# Designing a nanobody against a Brachyspira protein

Target, an unclassified Brachyspira protein or one domain of it: MDLVTKYLDDHKIDFNILTESIITIWHNDTFFEILKDDTKYIIKTCNEELDFKVLETSFDVGNLIFKLAKILNYPI

Starting nanobody, numbered sequentially: QLQLVESGGGLVQAGGSLRLSCTASGSVNEMGWFRQGPGKEREFVAVIVIRVGRMYYVDSVKGRFTISRDNAKNTLYLQMNSLKSEDTAVYYCAALVRRNSYFDYWGKGTRVTVSS

Backbone model:
Amino acid sequence: MDLVTKYLDDHKIDFNILTESIITIWHNDTFFEILKDDTKYIIKTCNEELDFKVLETSFDVGNLIFKLAKILNYPI
Amino acid sequence: QLQLVESGGGLVQAGGSLRLSCTASGSVNEMGWFRQGPGKEREFVAVIVIRVGRMYYVDSVKGRFTISRDNAKNTLYLQMNSLKSEDTAVYYCAALVRRNSYFDYWGKGTRVTVSS
Repeated sequence: MDLVTKYLDDHKIDFNILTESIITIWHNDTFFEILKDDTKYIIKTCNEELDFKVLETSFDVGNLIFKLAKILNYPI
Repeated sequence: QLQLVESGGGLVQAGGSLRLSCTASGSVNEMGWFRQGPGKEREFVAVIVIRVGRMYYVDSVKGRFTISRDNAKNTLYLQMNSLKSEDTAVYYCAALVRRNSYFDYWGKGTRVTVSS
């Protein structure tokens, strides 16, 4: 998760680190969460009714950052 | 400057219940409960993202513990049911005020002892 937080910090994107496995992101008034387990990373978002949906699943941090950059519309 | 005051800890028998409370003296973005058992490192128990109401739990407490918040009272709760001896710990209320960081404000803790 350190590479993810470095990427977010480098681009001045608001985030919070809730645990070693959970990062929350606020971008353009949209809430995102990154969840890590033993095998994968999951990017989710929610609507105003708090219905969470999976946007992406990644099995390595490099692929995760690439997908996150596309979602947030930022360069790698 | 921000103060977090926990209460509700105590001695309880296995299978019993306790409700922890934590009152914050000012505005916070996230709040949560962490715990430290004897000879162990502090671990995450439950966190709530206040603006959206998203809740997270460590696997060992799912289905037994419920985090909640009373926004009018600026108070965080942890309802602990079906308590086990491994839940024995000092429970800390934590708050996140700064952006782009870990939890930066901590209460003094409240002791929970679960006897068999």

All structures and outcomes here come from computation, not from laboratory measurement.

## The target's Phe15–Leu18 strand and Phe31 patch

What does N100R+F103W do, given that binder Asn100 hydrogen-bonds to target Phe15 and Asn16, and binder Phe103 touches target Leu18? It is expected to enhance affinity and becomes the current lead. Arg100 keeps a backbone bond to target Phe15 and adds a salt bridge to target Asp9, while Trp103 hydrogen-bonds to Leu18's backbone. Either addition could be responsible.

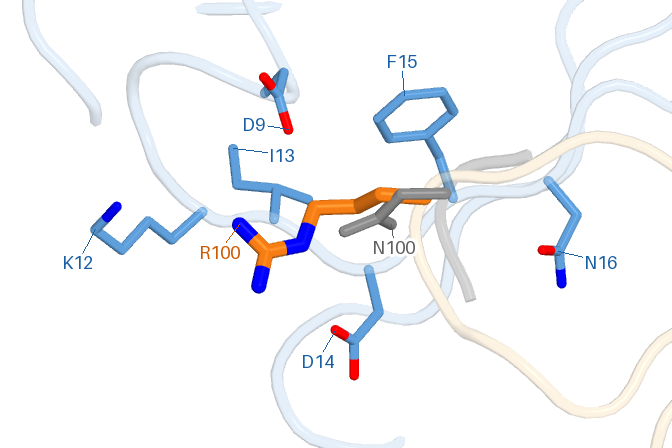
N100R, with the old side chain gray, the new one orange, and target residues including Asp9 and Phe15 blue. Dashes in these pictures mark polar contacts in a single prediction; the text follows the consensus of the predictions, so the two can differ.

What about V49W+R100D, where binder Val49 touches target Phe31 and Arg100 pairs with target Asp9? The design is far less likely to bind, by the model. No reliable bound arrangement emerges, so crowding by tryptophan and repulsion between aspartates are only guesses.

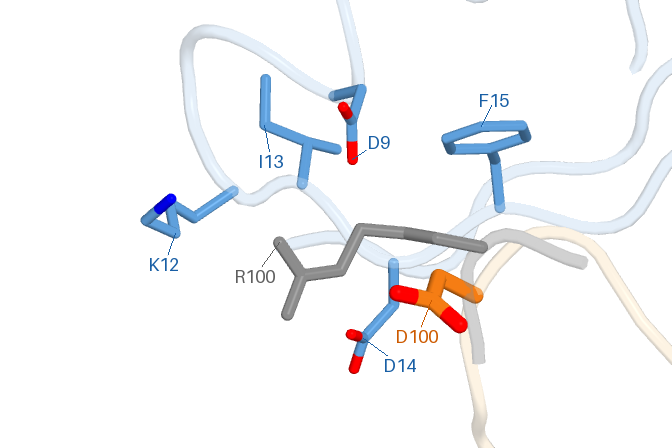
R100D, with target Asp9, Lys12 and Phe15.

How does V49Y+R98T fare, replacing the same valine and a binder arginine that grazes target Asn16? It is expected to reduce affinity. Tyr49 hydrogen-bonds to target Thr24, but Thr98 makes no lasting contact, and binder Arg51 loses a salt bridge to target Asp29. The larger ring may displace its neighbours.

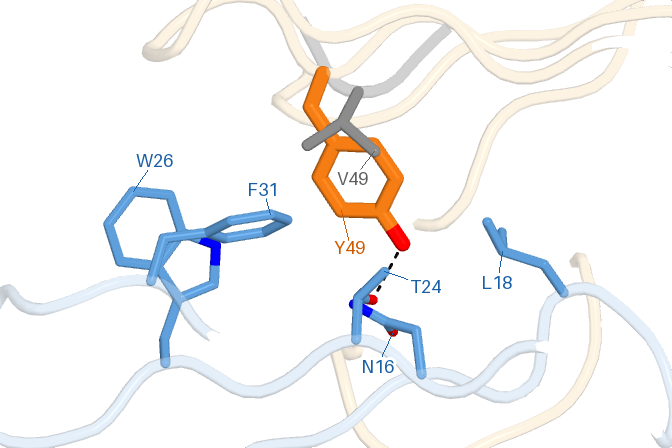
V49Y, with target Thr24, Trp26 and Phe31.

What follows from L96I+R99Y, when binder Leu96 touches target Asn16 and Arg99 forms a salt bridge with target Asp14? The design is more likely to bind, by the model, and both mutations carry forward. Ile96 retains its contact, while Tyr99 lies against target Asp14 and Trp26. Aromatic contact may outweigh the lost charge pair.

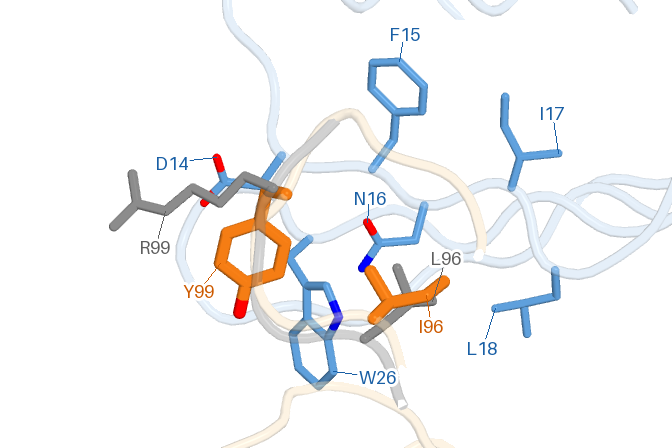
L96I+R99Y, with target Asp14, Asn16 and Trp26.

## Around target Glu33

Binder Arg51 meets target Trp26 and Asp29, while binder Tyr56 covers target Leu18, Ile22 and Thr24 and hydrogen-bonds to Glu33. What does R51L+Y56L do? It is expected to reduce affinity greatly. Leu51 keeps Trp26 but loses the salt bridge, and Leu56 reaches only Ile22. Leucine probably cannot replace these polar groups or the broad ring.

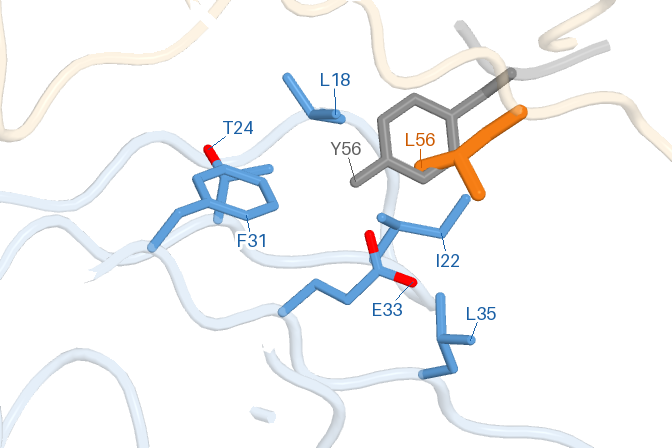
Y56L, with target Leu18, Ile22, Thr24 and Glu33.

Binder Arg54 pairs with target Glu33 and rests on target Phe31 and Phe52, while binder Tyr99 touches target Asp14 and Trp26. How does R54H+Y99L fare? By the model, it is less likely to bind. His54 offers Glu33 a hydrogen bond in place of the salt bridge and leaves Phe31, and Leu99 misses Trp26. Either change could be costly.

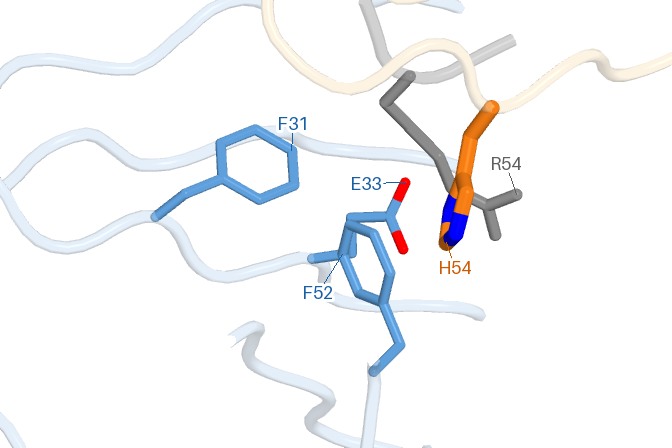
R54H, with target Phe31, Glu33 and Phe52.

And R54V alone, changing only that partner of target Glu33? It is expected to reduce affinity. Val54 still touches both target phenylalanines but cannot form the salt bridge, suggesting that arginine's charge matters here.

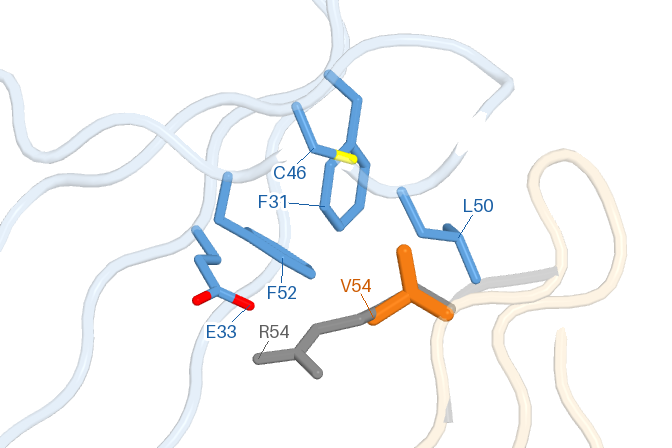
R54V, with target Phe31, Glu33 and Phe52.

## Around target Asn16

What happens with N29D+Y99V, where binder Asn29 brushes target Asn16 and Tyr99 spans target Asp14 and Trp26? The design is less likely to bind, by the model. Asp29 remains marginal, and Val99 keeps only Asp14. Losing Trp26 is a plausible cause, though the added charge may contribute.

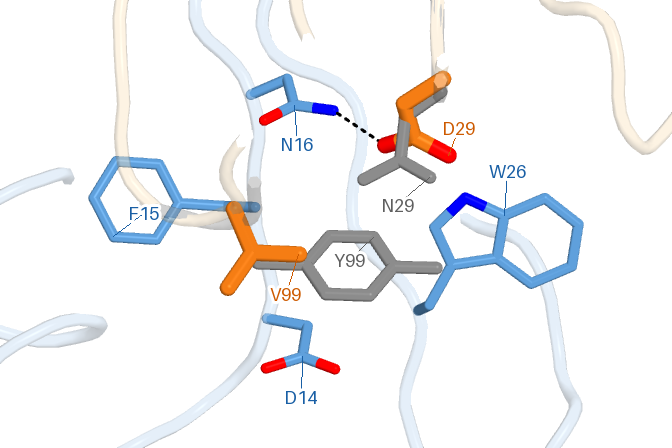
N29D+Y99V, with target Asp14, Asn16 and Trp26.

Binder Ser101 shares a backbone hydrogen bond with target Ile17, so what does S101E do? It is expected to enhance affinity and joins the current lead. The backbones of binder Glu101 and Arg98 now bond to target Asn16, which binder Glu30 also touches. The benefit may come from a resettled loop, since the new charge has no evident partner.

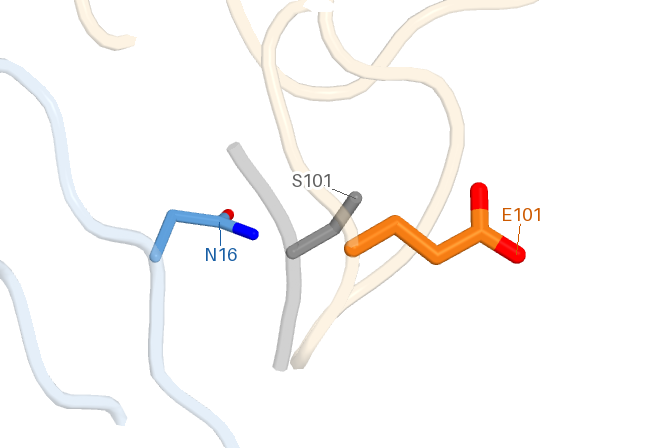
S101E, with target Asn16.

What about E30R+Y99Q, with binder Glu30 against target Asn16 and Leu18, and Tyr99 against target Asp14 and Trp26? The design is far less likely to bind, by the model. Both replacements keep those neighbours and add hydrogen bonds, although binder Arg54 leaves target Phe31. The contacts do not explain so large a drop.

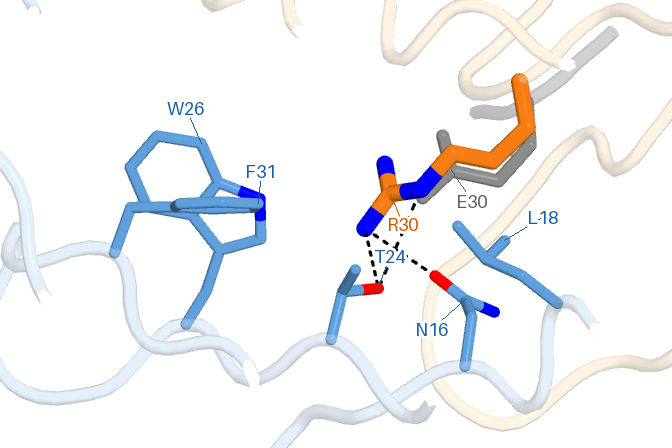
E30R, with target Asn16, Leu18 and Thr24.

## The target's acidic residues

What does the reversal N100R+F103W undergoes in R100N+W103F do, with binder Arg100 paired to target Asp9 and Trp103 bonded to target Leu18? It is expected to reduce affinity. Asn100 gives Asp9 only a hydrogen bond, and Phe103 lacks the ring NH that bonds to Leu18's backbone. This supports the pair without separating their contributions.

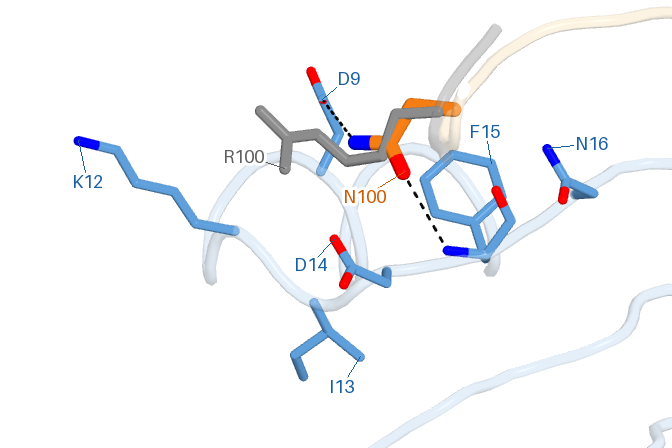
R100N, with target Asp9 and Phe15.

How does Y56R+R98G fare, given binder Tyr56's broad contact beside target Glu33 and Arg98's backbone bond to target Asn16? It is expected to reduce affinity sharply. Gly98 preserves that bond. Arg56 gains a salt bridge to Glu33, but loses target Leu18 and Thr24 and approaches the target's positive Lys44. Lost packing, repulsion and glycine's flexibility could all contribute.

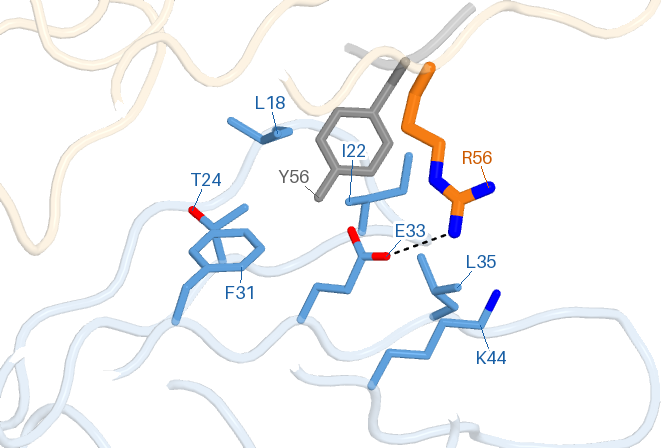
Y56R, with target Ile22, Glu33 and Lys44.

What does Y99R alone do, replacing the ring that touches target Asp14 and Trp26? The design is less likely to bind, by the model. Arg99 reaches both and restores the salt bridge, yet binder Arg54, Tyr56 and Arg100 lose contacts elsewhere. Tyrosine's shape seems to seat the interface better, so merely reaching Trp26 appears insufficient.

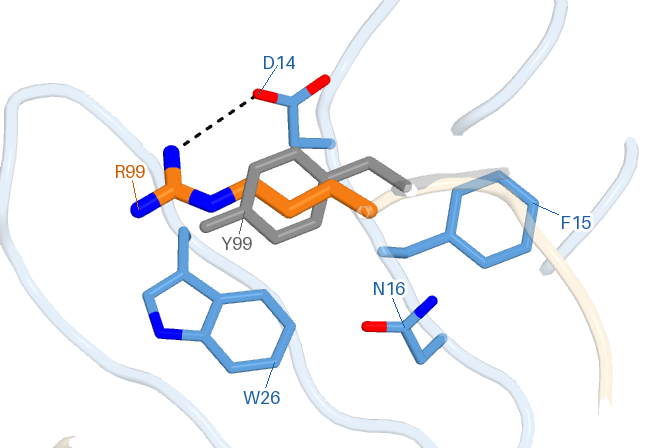
Y99R, with target Asp14 and Trp26.

## The interface rim and the target's aromatic patch

What comes of V28T+V97I, where neither binder valine consistently touches the target? It is expected to enhance affinity and becomes the current lead. Neither replacement makes a lasting contact, but binder Asn29 and Glu30 gain hydrogen bonds to target Asn16 and Thr24, respectively. An indirect effect on loop shape is plausible.

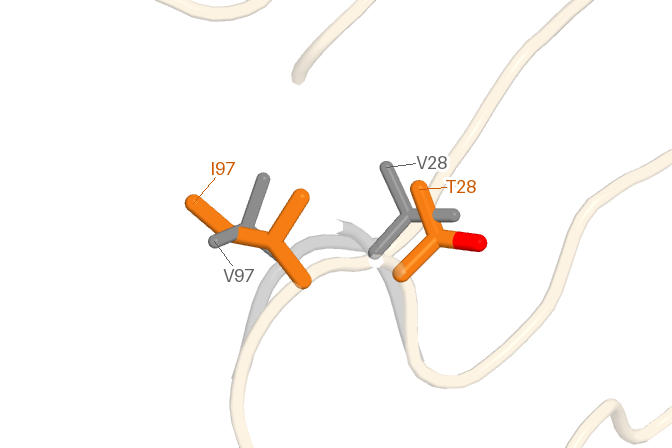
V28T+V97I, with no target residue close enough to draw.

What about R54L+Y56K, replacing two binder residues that bond to target Glu33? The design is far less likely to bind, by the model. Leu54 retains nonpolar contacts, while Lys56 takes over the salt bridge, loses target Leu18 and Thr24, and sits near target Lys44. Relocating the charge apparently cannot compensate for what is removed.

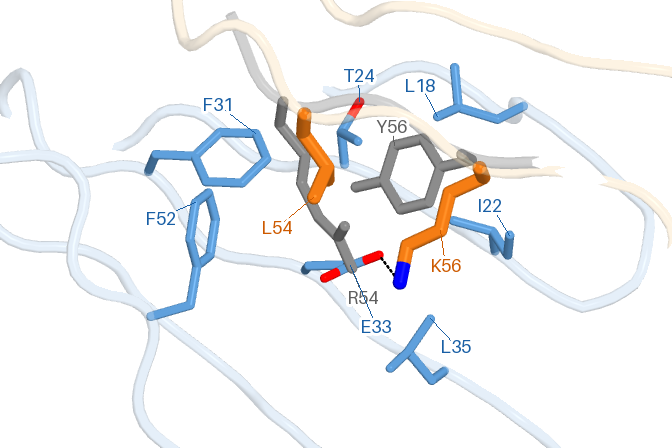
R54L+Y56K, with target Ile22, Phe31, Glu33 and Phe52.

Binder Val52 nestles against target Trp26 and Phe31, so what does V52I do? It is expected to leave affinity about the same, and the current lead stays. Ile52 also reaches target Glu48 and Leu50, but binder Glu30 loses its bond to target Thr24. These changes may cancel.

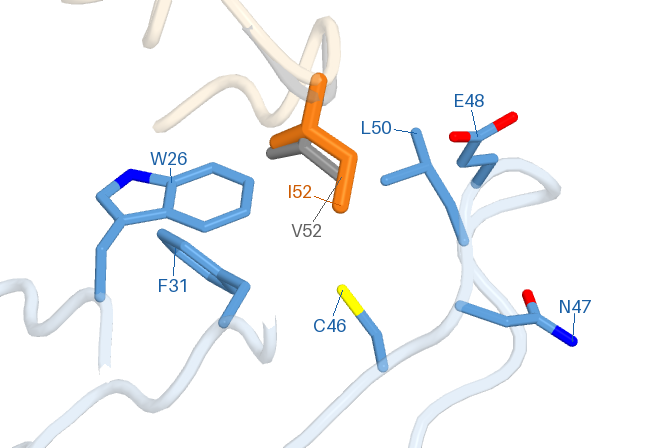
V52I, with target Trp26, Phe31, Glu48 and Leu50.

## The whole interface

The best design carries V28T+L96I+V97I+R99Y+N100R+S101E+F103W and is far more likely to bind than the starting nanobody, by the model.

Its sequence: QLQLVESGGGLVQAGGSLRLSCTASGSTNEMGWFRQGPGKEREFVAVIVIRVGRMYYVDSVKGRFTISRDNAKNTLYLQMNSLKSEDTAVYYCAAIIRYREYWDYWGKGTRVTVSS

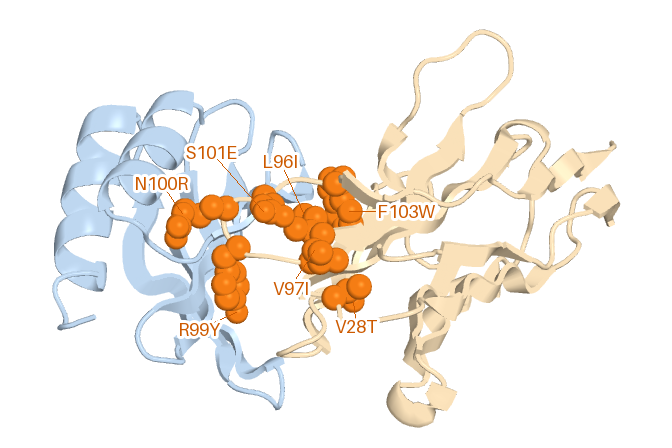
The final complex, with the target pale blue, the binder pale orange and the mutated side chains as orange spheres.

The predictions favor a binder that hydrogen-bonds along the target's Phe15–Leu18 strand. In that binder loop they prefer tyrosine at 99 against target Trp26, glutamate at 101, and the pairing of arginine at 100 for target Asp9 with tryptophan at 103 for target Leu18. Around target Glu33, they favor binder Arg54 and Tyr56, which combine polar bonds with broad nonpolar contact. Valine suits binder position 49, and valine or isoleucine suits 52.

The predictions argue against valine at 54 and arginine at 99. With less certainty, because these mutations come in pairs, they also disfavor bulky rings at 49, leucine or a positive charge at 56, aspartate at 100 and arginine at 30.